Engineer: A tyrosine sits in a loop of our target, ESR16 protein from Opiinae, between an isoleucine and a proline.

The target sequence: MFGKTTLVFTTVLCLIALGDSTDVKQCANGGGNTIKSTVITECDEPPCELKRGTRVEIEQKFVPDRDVKSLKTSVHATILGLPLPFVGVDGSDACNHVYDAQGNVAGCPLKAGTEYHYKNGFPVRKIYPKVSLDVYWALVEDGNPITCFEVPSKIID

The starting minibinder: NDDIFEFFKELIEENENEELKKLAIAFWFFYAQIRAYNKDDDDDDDDDDDDDDDYRALKRRIKSYFRYFERKFPNYLSEEEMEFFRKSIRELL

What surrounds that tyrosine?

Analyst: Target Tyr128 belongs to a largely hydrophobic site that includes the stretch from Ile79 to Val87. The binder meets it mainly with helices 2 and 3. All structures and outcomes here are computed, not measured.

Engineer: What does Arg61 to Glu in binder helix 3 do to affinity?

Analyst: Nothing meaningful, by prediction. Arginine only grazes target Pro83 and Pro85, and glutamate makes no lasting contact, so there seems little to lose. The starting design remains the incumbent.

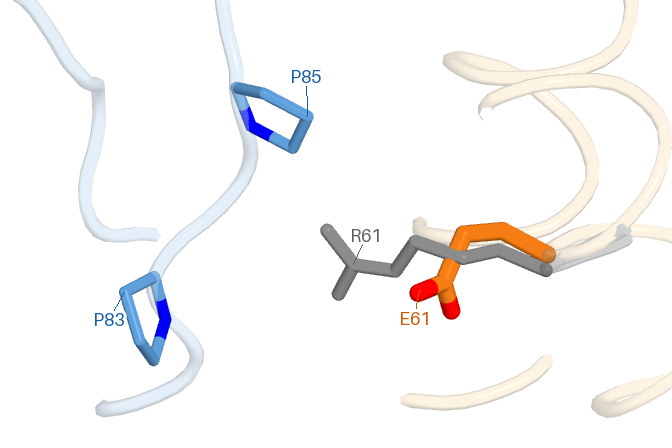
Arg61 to Glu near Pro83 and Pro85, with the old side chain gray, the new one orange and target residues blue. These views use one predicted model apiece and draw its polar contacts as dashes; the text follows the consensus of the predictions, so the two can differ.

Engineer: What would you expect from Phe5 to Ile in helix 1 with Lys22 to Ala in helix 2?

Analyst: Probably stronger binding, and both carry forward. Position 5 still touches target Ile127. Position 22 loses a hydrogen bond to the backbone of target Leu80 but stays against that residue, while binder Phe29 gains target Tyr128, Val131 and Leu133. Better seating of that ring may explain the gain, though neither substitution is isolated.

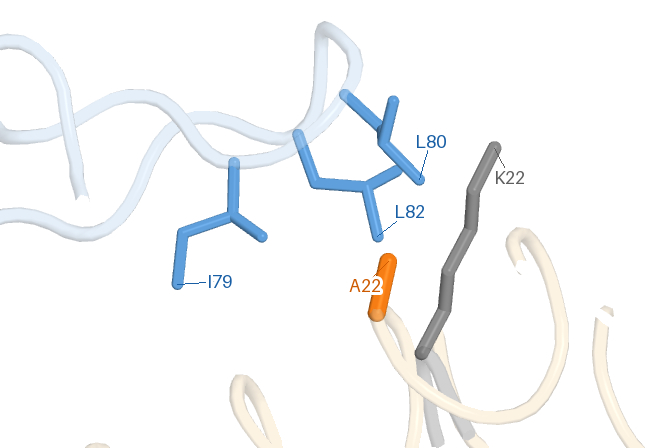
Lys22 to Ala beside target Ile79, Leu80 and Leu82.

Engineer: Do Ile25 to Tyr, Gln33 to Asn and Leu58 to Met give better affinity than the incumbent has?

Analyst: Yes, better predicted affinity, so this becomes the incumbent. On helix 2, Tyr25 adds target Pro129 to the isoleucine's contacts. The shorter Asn33 trades hydrogen bonds with the backbone of target Pro85 and Val87 for one with Tyr128. On helix 3, Met58 keeps target Val87 and adds Pro85. The three share the credit.

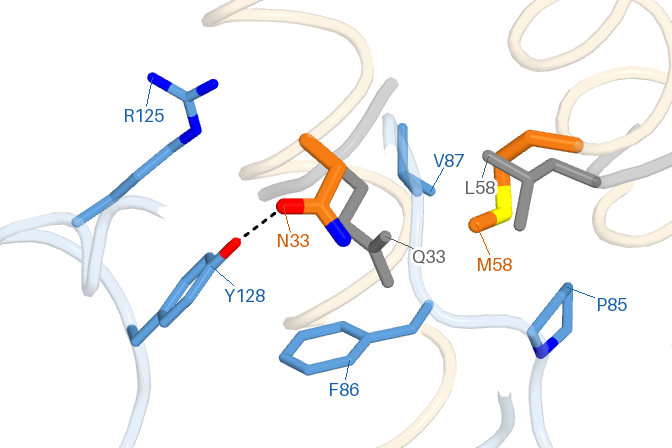
Gln33 to Asn and Leu58 to Met among target Pro85, Phe86, Val87, Arg125 and Tyr128.

Engineer: With Ala26 to Gly and Ala36 to Gln, both on helix 2, is the binder stronger or weaker?

Analyst: Weaker in the model, so the incumbent stays. Ala26 brushes target Leu82 and Leu84, glycine only Leu84. Position 36 meets target Arg125 either way, and binder Tyr65 loses a hydrogen bond to the backbone of target Pro83. Glycine may loosen the helix, but this round cannot assign blame.

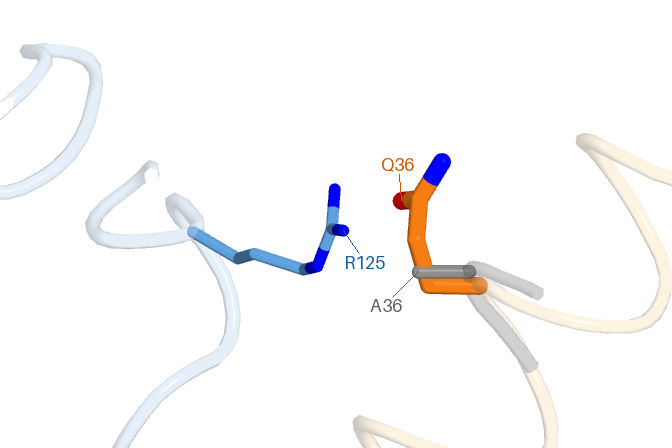
Ala36 to Gln beside target Arg125.

Engineer: Should Asn1 to Ser with Ala36 to Gln count as a gain-of-binding variant?

Analyst: No, the predicted effect is neutral, and neither is kept. The binder's first residue has no stable target contact either way, and Gln36 still meets target Arg125. Glutamine looks tolerable in this background, which casts suspicion on the previous round's glycine.

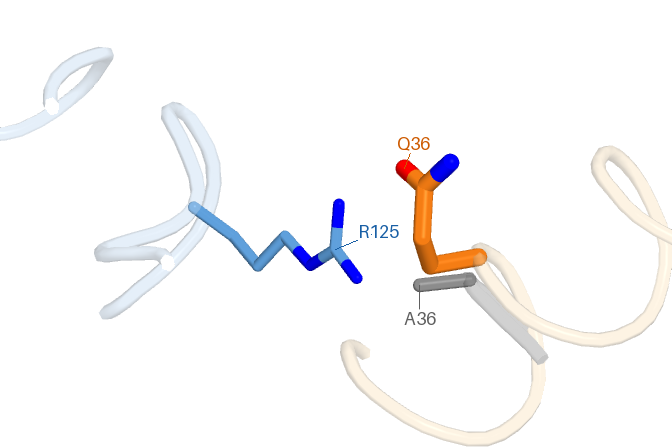
Ala36 to Gln and target Arg125.

Engineer: What do Lys21 to Ile, Phe29 to Asp and Asp50 to Gln do to affinity?

Analyst: They lower predicted affinity sharply and are dropped. The variant cannot be placed reliably, so its contacts are unknown. In the incumbent, Lys21 only skims target Leu80, and Asp50 lies in a loop without firm contact. Phe29, however, nestles among target Ile79, Leu84, Tyr128, Pro129, Val131 and Ile155. Burying a charge there is the likeliest cause, though it is not tested alone.

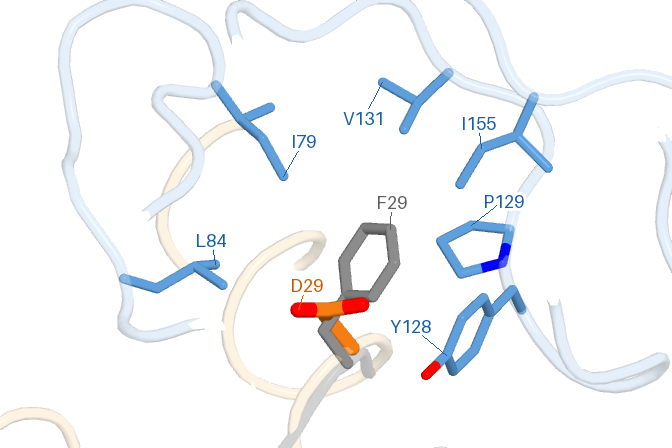
Phe29 to Asp, laid onto the earlier design's pose, among target Ile79, Leu84, Tyr128, Pro129, Val131 and Ile155.

Engineer: What would you expect Met58 to Lys to do, if anything?

Analyst: Probably strengthen binding, and it makes the new incumbent. Methionine rests against target Pro85 and Val87, whereas lysine lightly touches Asp90 and Gly91. Its positive charge may suit the aspartate, although that contact is marginal. Helix 2 also resettles: binder Ala26 gains target Leu82, and Phe29 exchanges target Leu84 for Ala77 and Phe86.

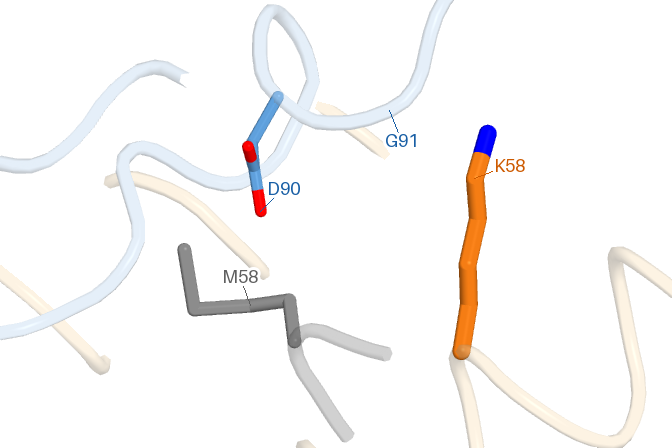
Met58 to Lys near target Asp90 and Gly91, with the old binder laid onto the new pose.

Engineer: Does Ala36 to Gln alone improve on this incumbent's affinity?

Analyst: No, predicted affinity is far poorer, so alanine stays. Gln36 still meets target Arg125, but binder Asn33 loses target Phe86, and binder Asp54 loses its salt bridge with target Lys72. Perhaps the pose adopted with Lys58 accommodates glutamine less well. A substitution tolerated in one background can be costly in another.

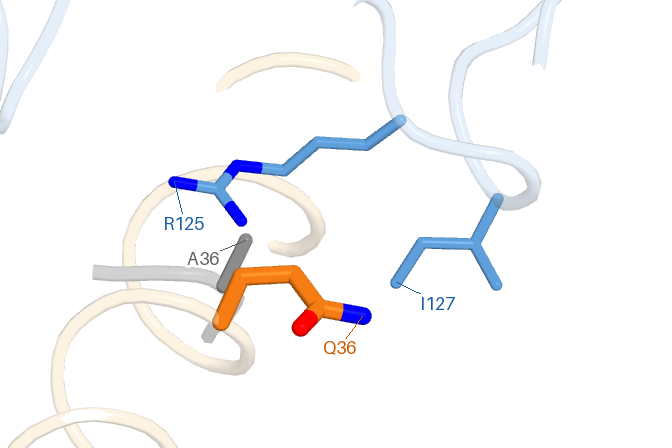
Ala36 to Gln near target Arg125 and Ile127.

Engineer: Is the variant with Trp28 to His and Tyr37 to Phe stronger or weaker?

Analyst: Much weaker by prediction, and it is set aside. No trustworthy pose emerges. In the incumbent's helix 2, Trp28 hydrogen-bonds to the backbone of target Ile127 and covers Tyr128 and Pro129, while Tyr37 lies against target Val87 and Gly88. Either the smaller ring or the missing hydroxyl could matter.

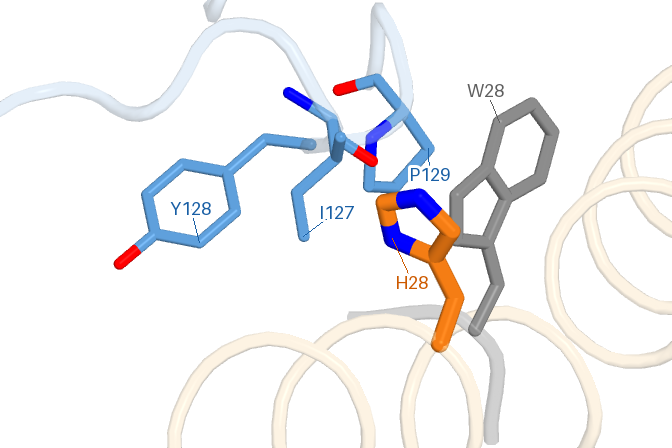
Trp28 to His, laid onto the earlier design's pose, beside target Ile127, Tyr128 and Pro129.

Engineer: Do Leu23 to Phe, Asn33 to Met and Ile34 to Leu, all on helix 2, gain binding?

Analyst: No, they bring a large predicted loss and are discarded. Phe23 presses closer to target Leu82 than leucine does, and Leu34 retains target Val87. Met33 adds Val87 but cannot keep asparagine's hydrogen bond with target Tyr128. Salt bridges from binder Asp54 to target Lys72 and binder Arg61 to target Asp90 also vanish. The added hydrophobic contact apparently fails to repay these polar losses, whichever substitution is responsible.

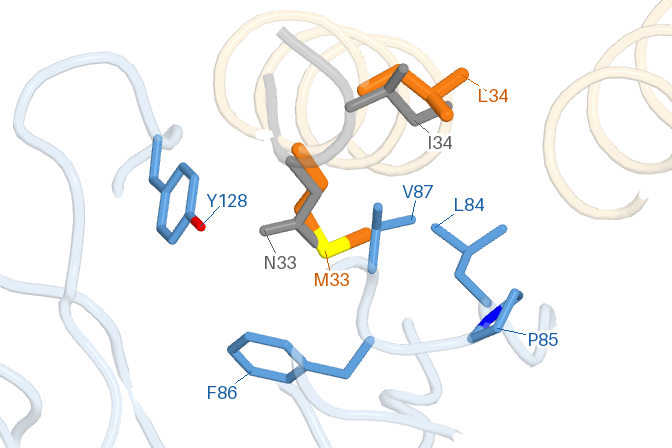
Asn33 to Met and Ile34 to Leu near target Leu84, Pro85, Phe86, Val87 and Tyr128.

Engineer: What does Trp28 to His with Ala36 to Gln do to affinity?

Analyst: It falls steeply in the prediction, and the incumbent stands. The placement is too uncertain to say what becomes of the contacts with target Ile127, Tyr128, Pro129 and Arg125. Gln36 is already costly alone in this background, so the histidine's share is unclear.

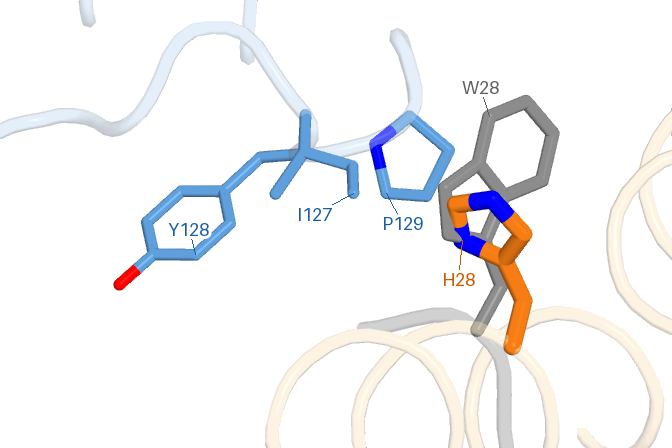
Trp28 to His with target Ile127, Tyr128 and Pro129.

Engineer: And what would you expect from Trp28 to His by itself?

Analyst: Probably much weaker binding, so tryptophan stays. Histidine preserves the hydrogen bond to the backbone of target Ile127 and the contact with Pro129, but loses Tyr128. Binder Asp54 also parts from target Lys72. The hydrogen bond alone seems insufficient, suggesting that tryptophan's broad ring matters.

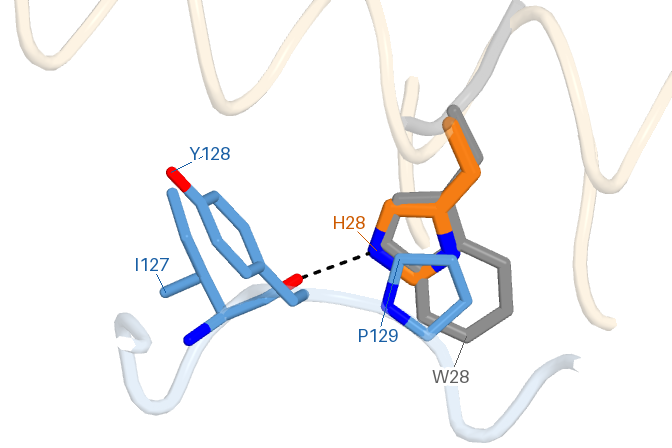
Trp28 to His alongside target Ile127, Tyr128 and Pro129.

Engineer: Does Ala26 to Leu give better affinity than the incumbent has?

Analyst: No, far poorer computed affinity, and alanine is retained. Leucine adds target Leu84 to alanine's contact with Leu82. However, binder Phe29 loses target Ile155, binder Phe30 loses target Pro85, and binder Asp54 leaves target Lys72 and approaches the like-charged Asp90. The extra bulk plausibly nudges the binder out of position.

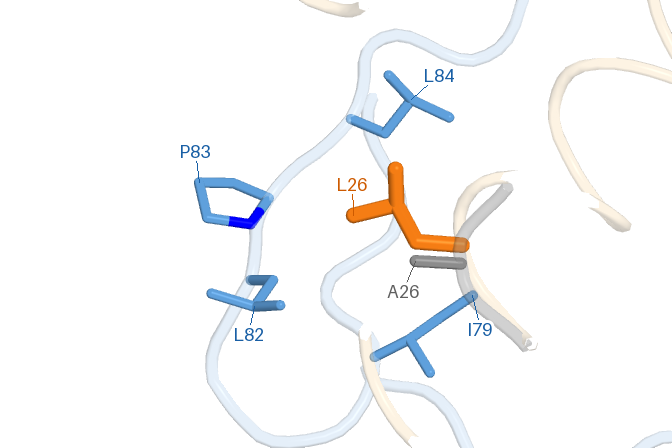
Ala26 to Leu near target Ile79, Leu82, Pro83 and Leu84.

Engineer: Is Tyr37 to Phe alone a stronger or weaker binder?

Analyst: Much weaker in the model, so tyrosine stays. Both rings lie against target Val87 and Gly88, and only the hydroxyl differs. The contacts do not explain the loss.

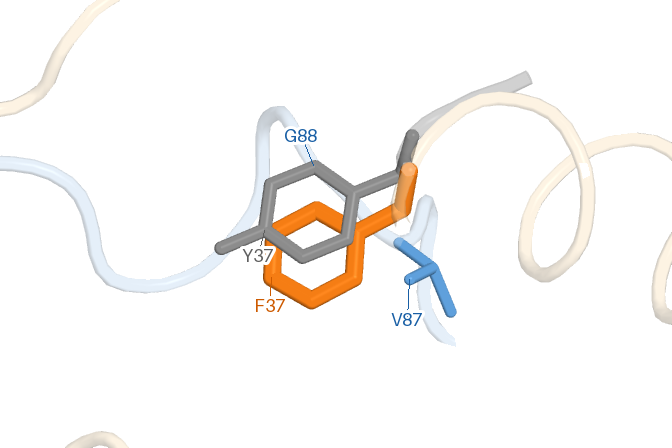
Tyr37 to Phe beside target Val87 and Gly88.

Engineer: Should Tyr25 to Arg be considered a gain-of-binding variant?

Analyst: No, predicted binding is about level, and the incumbent holds. Arginine keeps target Val131 but loses Pro129. Binder Asn33 gains a hydrogen bond to the backbone of target Val87, while a few packing contacts elsewhere lapse. These changes may roughly cancel.

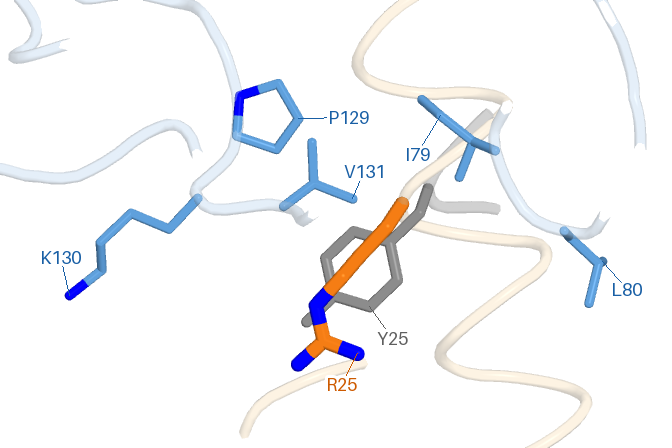
Tyr25 to Arg near target Ile79, Leu80, Pro129, Lys130 and Val131.

Engineer: What does Tyr25 to Thr do to affinity?

Analyst: Predicted affinity holds steady, and tyrosine remains. The much smaller threonine still reaches target Pro129 and Val131. Together with the arginine result, this suggests position 25 needs no aromatic ring.

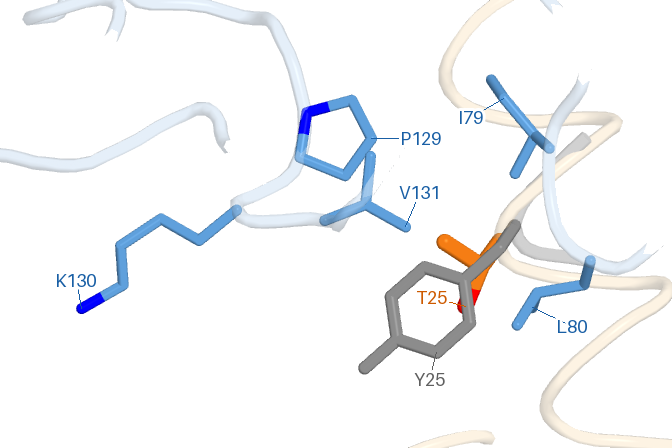
Tyr25 to Thr near target Ile79, Leu80, Pro129, Lys130 and Val131.

Engineer: Which design is best overall?

Analyst: The incumbent from the Met58 to Lys round. It differs from the start by Ile5, Ala22, Tyr25, Asn33 and Lys58, has a confidently modelled interface, and is predicted to bind far better.

Its sequence: NDDIIEFFKELIEENENEELKALAYAFWFFYANIRAYNKDDDDDDDDDDDDDDDYRAKKRRIKSYFRYFERKFPNYLSEEEMEFFRKSIRELL

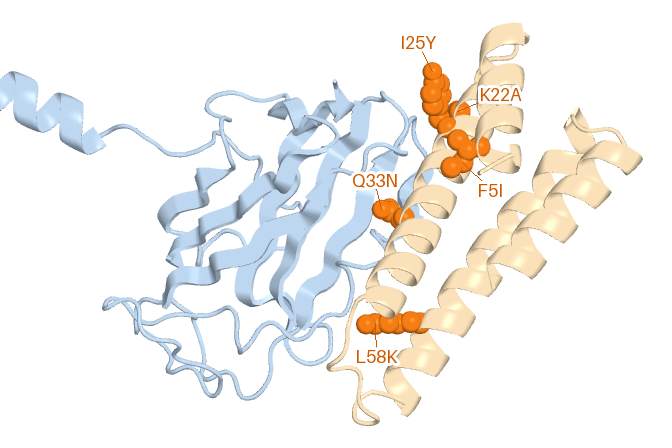
The final complex, target pale blue and binder pale orange, with side chains that differ from the start as orange spheres.

Engineer: What does this target want from a binder?

Analyst: The predictions favor an aromatic core on binder helix 2: Trp28 against target Ile127, Tyr128 and Pro129, Phe29 in the neighboring hydrophobic pocket, and Tyr37, hydroxyl included, over Val87 and Gly88. Binder Phe30, Ile34, Ile62, Tyr65 and Phe69 cover target Leu84, Pro85 and Val87, though none is tested alone.

Around that core, they favor alanine at binder positions 26 and 36, lysine over methionine at 58 and, less certainly, asparagine at 33 to hydrogen-bond with target Tyr128. Binder Asp40, Asp54 and Arg61 pair with target Arg125, Lys72 and Asp90, respectively. Position 25 is tolerant.

They disfavor extra bulk at 26 or 36, histidine at 28, phenylalanine at 37 and probably a charge at 29, even where individual contacts survive or new ones appear.